The target is a DUF6984 family protein from Nitrospirillum amazonense, possibly a single domain of it, with the sequence: MSERALSSKELLIIRKFAERLDPGKRQILIQDMENAVVESTRANGEVIKLRINGYARPSYHGQHSYSPGGVLLDADHTEIEVVLYADENDRLLELEFIRREEGDIIEPQWNTLRFLW

The starting design is a 94-residue helical minibinder with the sequence: NNPEVSLEEAEEDLVEQVSEAIEAAKGVLNLTYDQLRALLAELRGGGLTAEEVNRIIQELHEVTRALEAEGESRVAKAIRRVVFAALRVEAFLQ

Predicted structure:
Amino acid sequence: MSERALSSKELLIIRKFAERLDPGKRQILIQDMENAVVESTRANGEVIKLRINGYARPSYHGQHSYSPGGVLLDADHTEIEVVLYADENDRLLELEFIRREEGDIIEPQWNTLRFLW
Amino acid sequence: NNPEVSLEEAEEDLVEQVSEAIEAAKGVLNLTYDQLRALLAELRGGGLTAEEVNRIIQELHEVTRALEAEGESRVAKAIRRVVFAALRVEAFLQ
């Protein structure tokens, strides 16, 4: 599978995370997002790994979340948990969706996104 | 920020997610099962620090990827829910 551009919904989600960050961290995340492509996906499309043009990501030695965690509703009203991760250099790494029930994500209701912390 | 839940509620959710992950791991992988049971005992003992929670989260990321590579999608997803609940607890403790 070749790399792809981020979807408008993926961009929207990342911007929402960025709005909750301190201005300096916000600027870095937005810049990383603007230079990112979807490198691969795993967990049946629920985890979206990003590559940043012009950045040589080091070998993984850990990852950490951007401070806020989110939740939104699927079409059947099941909750979908949302996490945005950075690598050890605080550079945008992964966007993760976790449907709380069995089965694949059906149709996220993007306007229901809220942050739990 | 104005969190929806208290620290106590976040901790209770984490215990619940770990319990669900233990049930999902039953009979699938003994190491994952043992790790989750040790985590549950630690949570019930209380007093975890943000640094301890972060260490647990990092271990669970590695376990999740290993489970996904082995095709254990259900158990891996249960672990990812534990991670989410742990991230919320970690945020409270920081």
């Amino acid at each position: 599978m070749s790399e792809r551009a981020l979807s408008s919904k993926e961009l929207l989600i990342i911007r929402k995370f960025a709005e909750r960050l301190d201005p300096g961290k916000r600027q870095i995340l937005i810049q990383d997002m603007e230079n990112a492509v979807v490198e691969s996906t795993r967990a049946n499309g629920e985890v979206i790994k990003l590559r940043i043009n012009g950045y040589a990501r080091p070998s993984y030695h850990g990852q950490h979340s951007y401070s806020p965690g989110g939740v939104l509703l699927d079409a059947d009203h099941t909750e979908i948990e949302v996490v945005l991760y950075a690598d050890e250099n605080d550079r945008l790494l992964e966007l993760e969706f976790i449907r709380r029930e069995e089965g694949d994500i059906i149709e996220p209701q993007w306007n229901t996104l809220r942050f739990l912390w | 920020n104005n969190p929806e839940v208290s620290l106590e509620e976040a901790e209770e959710d984490l215990v619940e997610q770990v319990s669900e992950a233990i049930e999902a791991a039953k009979g699938v992988l003994n190491l994952t099962y043992d790790q989750l049971r040790a985590l549950l005992a630690e949570l019930r003992g209380g007093g975890l620090t943000a640094e301890e929670v972060n260490r647990i989260i990092q271990e669970l990321h590695e376990v999740t990827r290993a489970l996904e590579a082995e095709g254990e999608s259900r158990v891996a997803k249960a672990i990812r829910r534990v991670v989410f609940a742990a991230l919320r607890v970690e945020a409270f403790l920081q």

The site spans several target strands and their neighbouring loops. It includes a largely nonpolar surface (Val83, Tyr85, Ile98, Leu116, Trp117), acidic side chains (Glu46, Glu81, Glu94, Glu96) and a charged loop around Arg100 and Glu101. The binder meets it mainly with helices 3 and 4. All structures and outcomes described here are computed predictions, unverified by measurement. Each round is compared with the baseline, the best design up to that point.

Round 1 combines Q17L and R81F. Binder Gln17 in helix 1 only grazes target Arg100, while binder Arg81 in helix 4 rests against it. The predicted consequence is that binding holds. Leu17 makes no lasting contact, and Phe81 spreads over target Glu81, Ile98, Arg99 and Arg100. The ring may offer an adequate replacement for the arginine's packing, but the pair is not kept.

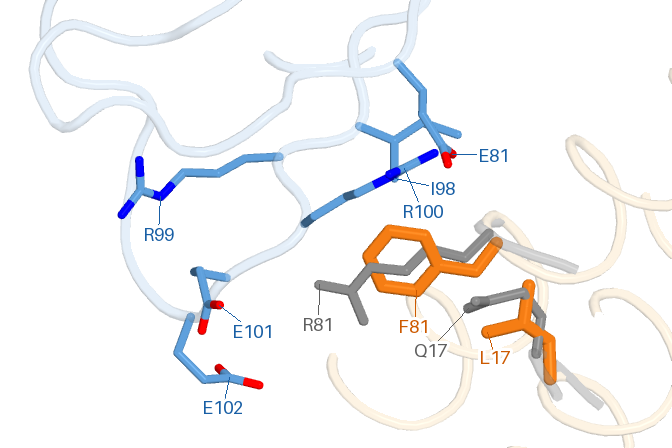
R81F and Q17L near target Glu81, Ile98 and Arg99 to Glu102, with old side chains gray, new ones orange and target residues blue. Only one of the repeated predictions is pictured each time, with dashes for its possible hydrogen bonds; the text goes by what most predictions agree on, which may be fewer bonds.

Round 2 tests T64V in helix 3, where binder Thr64 has no persistent contact with the target. The substitution is predicted to leave binding unchanged. Val64 also stays clear of the target, which probably explains why exchanging a hydroxyl for a methyl matters so little. The baseline stands.

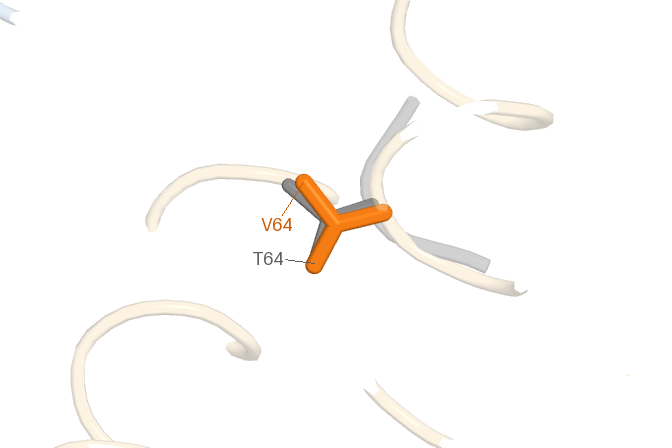
T64V, with no target residue close enough to be drawn.

Round 3 pairs Q58G with K77R. Binder Gln58 in helix 3 hydrogen-bonds to the backbone of target Gln63. Binder Lys77 in helix 4 forms a salt bridge with target Glu46 and hydrogen-bonds to the backbone of Arg99, Glu101 and Gly103. What the pair does to modelled binding is leave it as is. Gly58 loses its contact, while Arg77 retains Glu46 and Gly103. The lost hydrogen bonds appear dispensable in this combination, which is not adopted.

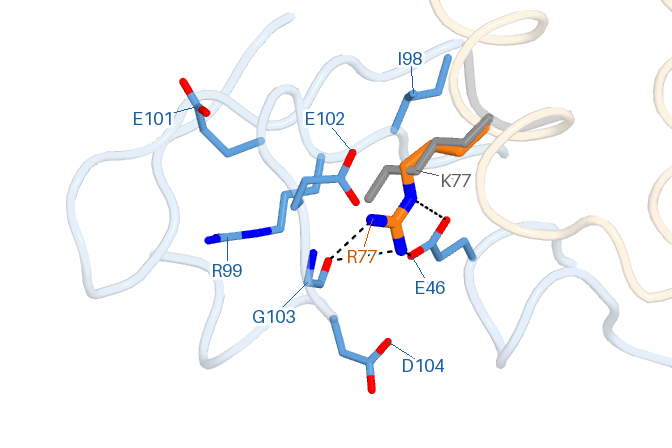
K77R beside target Glu46 and the stretch from Ile98 to Asp104.

Round 4 combines K77R with A91S. Binder Lys77 again starts from its salt bridge and backbone bonds, and Ala91 in helix 4 touches target Trp117. The variant is expected to bind no differently. Arg77 keeps Glu46 and bonds to the backbone of Glu101 and Gly103, though it lies near the like charge of target Arg99. Ser91 still touches Trp117. Preserving charge at one position and small size at the other probably preserves the fit. Neither substitution is kept.

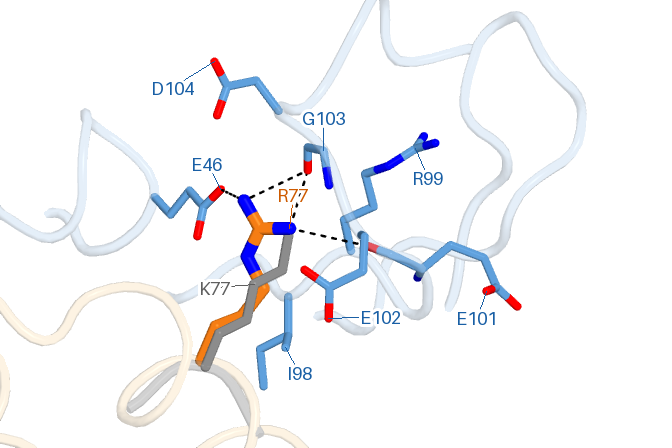
K77R with target Glu46, Arg99, Glu101 and Gly103 among its neighbours.

Round 5 introduces K77E and L87Q. Binder Lys77 pairs with target Glu46, and Leu87 in helix 4 nestles against target Ser65, Val83, Tyr85 and Trp117. With both in place, predicted binding is far weaker than for the baseline. The variant cannot be placed reliably on the target, so its contacts are unknown. Glu77 would face another acid, and Gln87 would bring an amide onto a mostly nonpolar surface. Either could be responsible, and both are discarded.

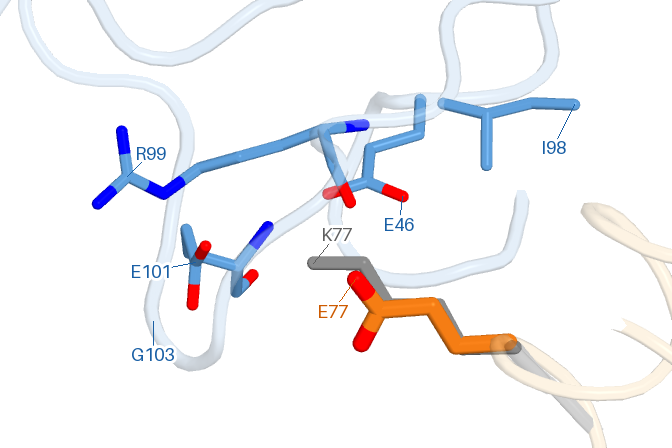
K77E, laid onto the earlier design's pose, near target Glu46, Arg99, Glu101 and Gly103.

Round 6 makes R80I and F84L in helix 4. Binder Arg80 forms salt bridges with target Glu46 and Glu96, hydrogen-bonds to the Phe97 backbone and lies along Ile98. Binder Phe84 covers target Gly69, Glu81, Val83, Leu116 and Trp117. The change severely hurts predicted binding, and no dependable arrangement of the complex emerges. Isoleucine cannot reproduce the arginine's polar bonds, and leucine offers less surface than phenylalanine. The round cannot separate these possible causes, and the pair is dropped.

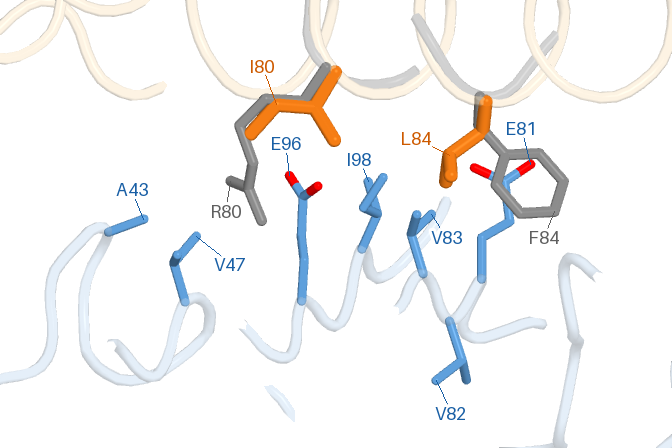
F84L and R80I, laid onto the earlier design's pose, near target Glu81, Val83, Glu96 and Ile98.

Round 7 tests R65Y and F84Y. Binder Arg65 in helix 3 pairs with target Glu94 and hydrogen-bonds to Gln63, close to the positive Arg42. Binder Phe84 occupies the surface between target Val83 and Trp117. The computed consequence is much poorer binding. Tyr65 leans on Arg42 and keeps only a hydrogen bond to Glu94. Tyr84 shifts toward target Ile98 and hydrogen-bonds to Glu96, which loses its salt bridge with binder Arg80. The new hydroxyl may compete for that acid, although R65Y could also contribute. Both are rejected.

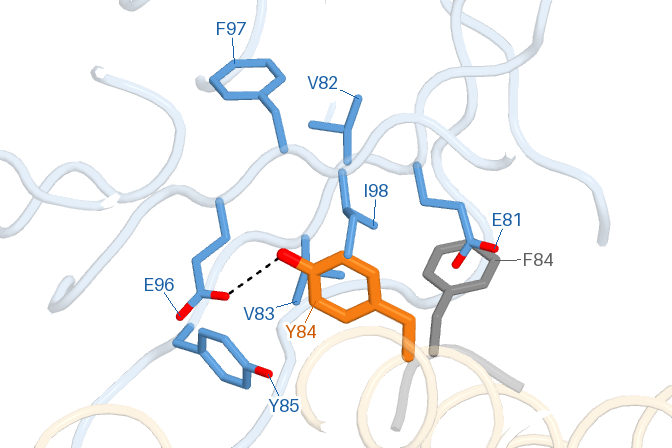
F84Y beside target Glu81, Val83, Glu96 and Ile98.

Round 8 makes N1R at the binder's amino terminus, where Asn1 brushes target Arg20 and Trp117. No change in binding is predicted. Arg1 has only a glancing contact with target Arg20, probably too marginal for the added charge to matter. The baseline is retained.

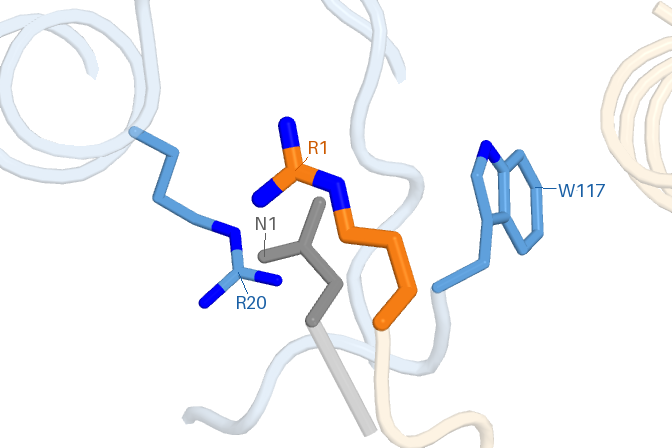
N1R with target Arg20 and Trp117.

Round 9 replaces the same loosely engaged Asn1 through N1T. Its modelled effect is to leave binding where it was. Thr1 likewise only skims target Arg20, and elsewhere a hydrogen bond to the target Glu101 backbone passes from binder Lys77 to Arg81. The terminus seems to contribute little, and Asn1 stays.

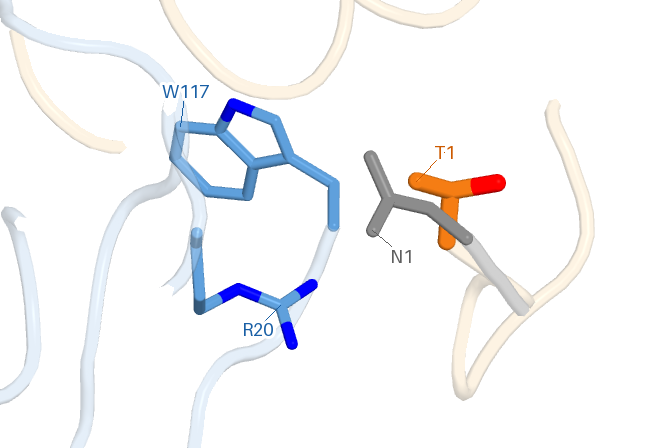
N1T with target Arg20 and Trp117.

Round 10 tests R80V alone, replacing the binder arginine that links target Glu46, Glu96 and the Phe97 backbone. The variant is expected to bind far worse, and the model finds no trustworthy placement for it. Valine has neither the reach nor the charge to serve these groups, and its branched shape is less favorable in a helix. Loss of Arg80 could thus account for round 6 by itself. The arginine remains.

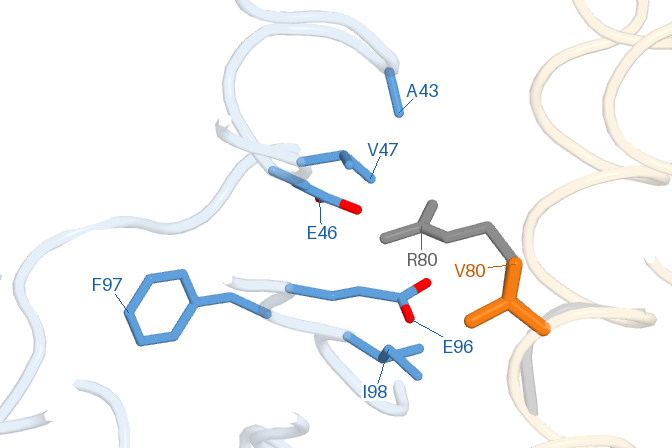
R80V, laid onto the earlier design's pose, near target Glu46, Glu96, Phe97 and Ile98.

Round 11 isolates K77R, at the binder lysine that contacts target Glu46 and the backbone from Arg99 to Gly103. With it in place, predicted binding is about the same as for the baseline. Arg77 keeps just the Glu46 salt bridge. As in rounds 3 and 4, the charge pair survives while the backbone bonds vary, suggesting that those bonds matter little. Lys77 is retained.

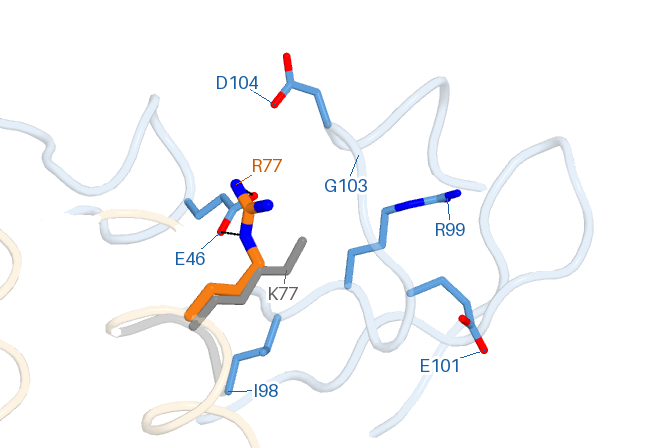
K77R near target Glu46, Arg99, Glu101 and Gly103.

Round 12 combines E20R in helix 1 with T64V in helix 3. Neither binder Glu20 nor Thr64 has a sustained contact with the target. The change helps predicted binding. Binder Arg20 forms a salt bridge with target Glu101, and binder Arg81 gains a hydrogen bond to that residue's backbone as Lys77 loses one. Val64 remains out of contact. Because T64V alone is neutral, the gain probably comes from E20R, which puts a positive charge in place of a negative one near an acidic loop residue. Both substitutions enter the new baseline.

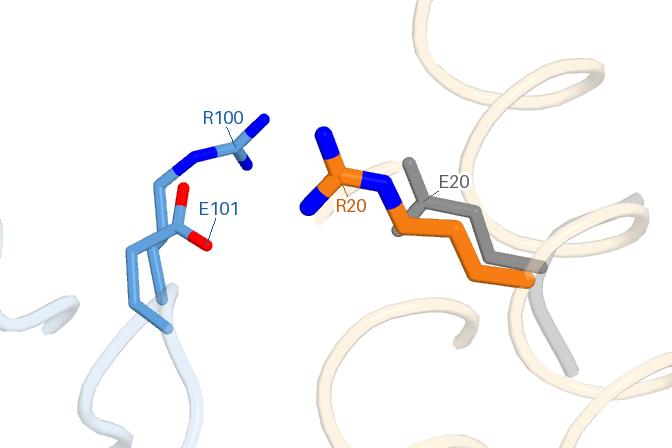
E20R beside target Arg100 and Glu101.

Round 13 makes D13E and L87Y. Binder Asp13 in helix 1 pairs with target Arg100, and binder Leu87 now contacts target Ser65, Val83 and Trp117. The predicted consequence is a large loss of binding. Glu13 keeps its salt bridge but sits near the like charge of target Glu81. Tyr87 leaves Val83 and Trp117, lying against His64, Ser65 and Tyr85 and bonding to the Gln63 backbone. Repulsion and a poorly fitting ring are both plausible causes. Neither substitution is carried forward.

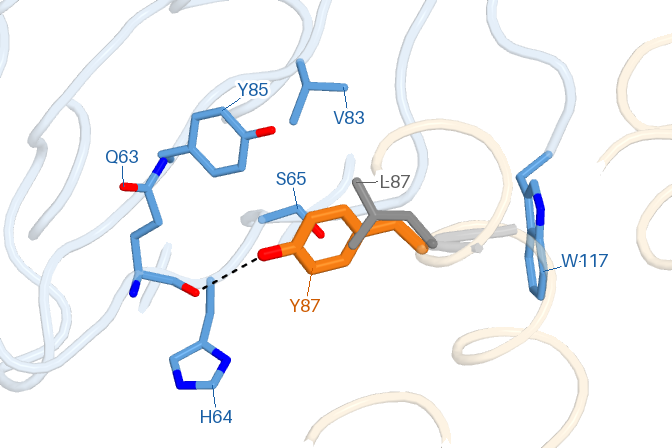
L87Y among target Gln63, His64, Ser65, Val83, Tyr85 and Trp117.

Round 14 tests R80F, again at the binder residue that joins target Glu46, Glu96 and the Phe97 backbone. It is predicted to weaken binding greatly. Phe80 lies against Glu96 and Ile98 but makes none of the arginine's polar bonds, and a new salt bridge between binder Lys77 and target Asp104 does not compensate. Since small and large nonpolar residues both fare badly, this position probably needs charge and hydrogen-bond donors. The baseline is unchanged.

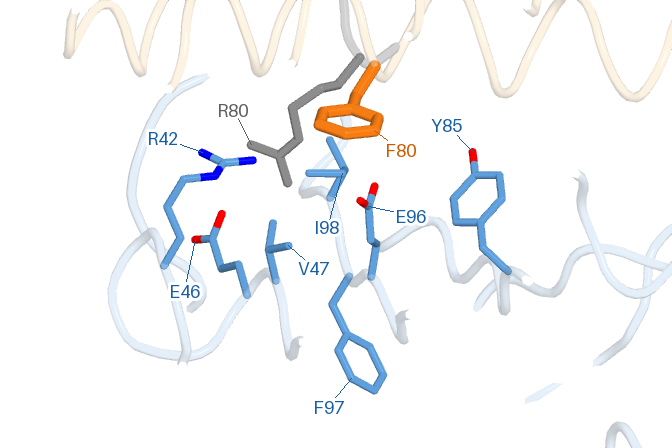
R80F near target Glu46, Glu96, Phe97 and Ile98.

Round 15 pairs R81M with L87F. In this baseline, binder Arg81 rests on target Arg100 and hydrogen-bonds to the backbone of Arg99, Arg100 and Glu101, while binder Leu87 meets target Ser65, Val83 and Trp117. The modelled effect is to weaken binding sharply. Met81 touches Ile98 and Arg100 without the hydrogen bonds, Phe87 moves to Gln63, His64 and Tyr85, and binder Lys77 loses target Glu46. Either substitution could be disturbing the seating of helix 4, and both are dropped.

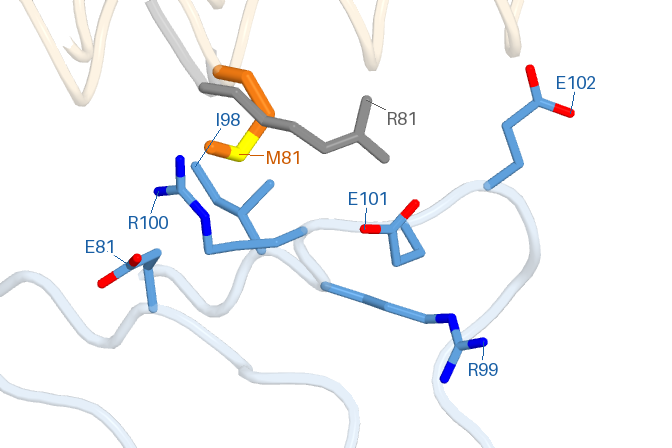
R81M beside target Glu81, Ile98 and Arg99 to Glu102.

Round 16 applies L87F alone to the binder leucine lying on target Ser65, Val83 and Trp117. This variant is expected to bind much worse. Phe87 keeps Ser65 and Trp117 but exchanges Val83 for Tyr85. Every aromatic variant at this position loses Val83, which suggests that the space suits a leucine and cannot accommodate a rigid ring as well. That could explain much of the loss in rounds 13 and 15. Leu87 stays.

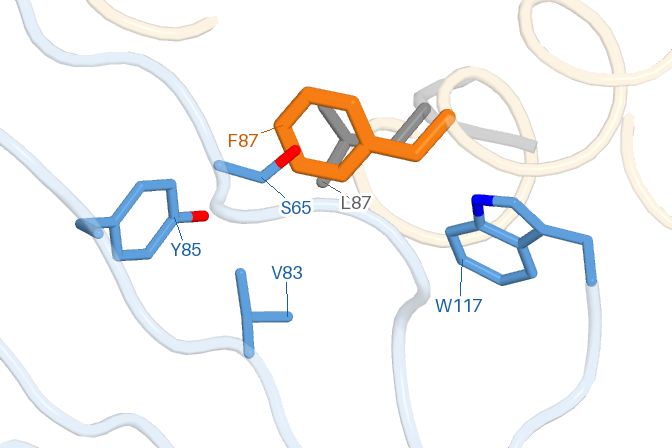
L87F among target Ser65, Val83, Tyr85 and Trp117.

Round 17 tests R81L, replacing the binder arginine that bonds to the target backbone from Arg99 to Glu101. With it in place, predicted binding is weaker than for the baseline. Leu81 contacts Ile98 and Arg100 but cannot donate side-chain hydrogen bonds. The salt bridges from binder Arg20 to target Glu101 and from binder Lys77 to target Glu46 also disappear. Phenylalanine is tolerated here in round 1, so the cost may reflect leucine's smaller surface, or polar contacts that matter more since round 12. Arg81 is kept.

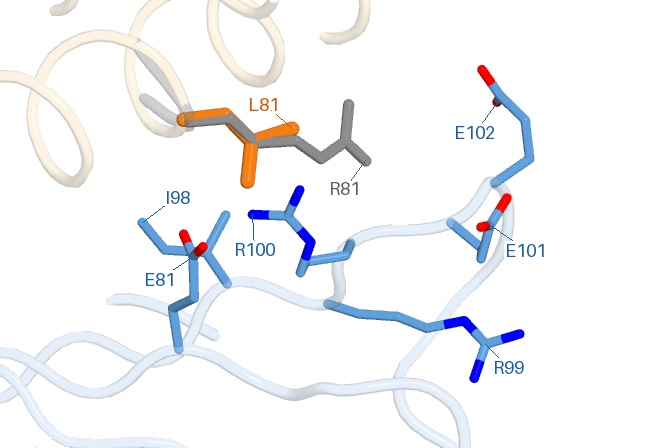
R81L beside target Glu81, Ile98 and Arg99 to Glu102.

Round 18 combines E68Q and R88L. Binder Glu68 in helix 3 forms a salt bridge with target Arg42, and binder Arg88 in helix 4 lies against target Trp117. The change hurts predicted binding. Gln68 holds Arg42 by a hydrogen bond only, and Leu88 contacts target Pro68 and Leu116. Binder Asp13, Arg20 and Lys77 also lose their salt bridges, so the cost may come from a wider loosening of charge pairs. The combination is not adopted.

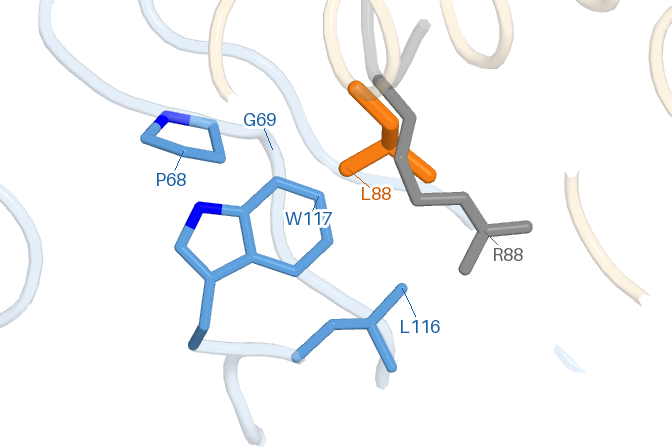
R88L near target Pro68, Gly69, Leu116 and Trp117.

Round 19 makes R88L alone, replacing the binder arginine on target Trp117. The predicted consequence is that binding improves. Leu88 contacts both Leu116 and Trp117, and binder Glu4 and Val5 close in on Leu116. Binder Phe84 gives up those two target residues and gains Gly70. A leucine probably suits this hydrophobic patch better than a charged side chain does. The result also points to E68Q as the likely liability in round 18. R88L joins the baseline.

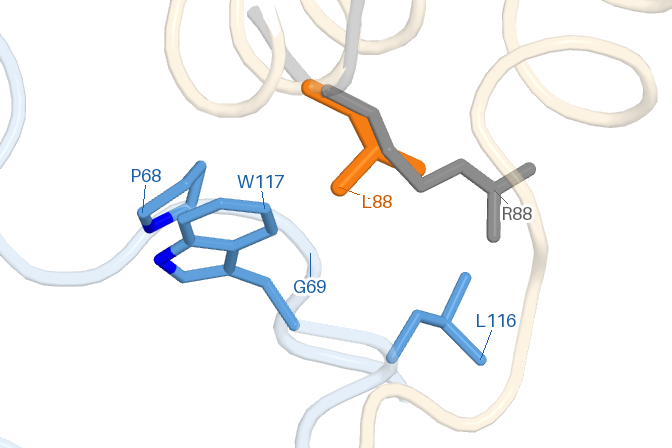
R88L with target Pro68, Gly69, Leu116 and Trp117.

The best design overall carries E20R, T64V and R88L. It is predicted to bind far better than the starting design, and its interface is modelled with confidence. The salt bridge from binder Arg20 does not persist in this last model, so that explanation for round 12 remains tentative. The final sequence is: NNPEVSLEEAEEDLVEQVSRAIEAAKGVLNLTYDQLRALLAELRGGGLTAEEVNRIIQELHEVVRALEAEGESRVAKAIRRVVFAALLVEAFLQ

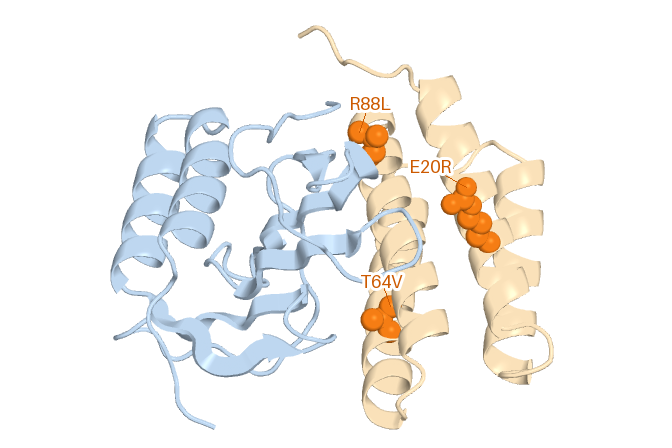
The final complex, with the target pale blue, the binder pale orange and the side chains that differ from the start as orange spheres.

For this target, the predictions favor a helix that presents positive charge to the acidic strands and closely fitted nonpolar residues to the adjoining surface. Binder position 80 favors arginine, which joins target Glu46, Glu96 and the Phe97 backbone. Position 77 accepts lysine or arginine opposite Glu46, and Arg81 engages the backbone around target Arg100. Leucine is favored at binder position 87, against target Val83, and at 88, against Leu116 and Trp117. Binder Phe84 lies between them in space and is best retained, although it is never varied alone.

Around this core, the predictions favor arginine at binder position 20 and an acid at 68 facing target Arg42. Binder Arg65, opposite target Glu94, is also worth keeping on less direct evidence. Positions 1 and 64 tolerate the substitutions tried, as do 17, 58 and 91 within pairs. The clearest things to avoid are nonpolar residues at 80 and aromatic rings at 87, followed by leucine at 81. An acid at 77, glutamine at 87 and tyrosine at 84 are suspect, though each appears only alongside another substitution.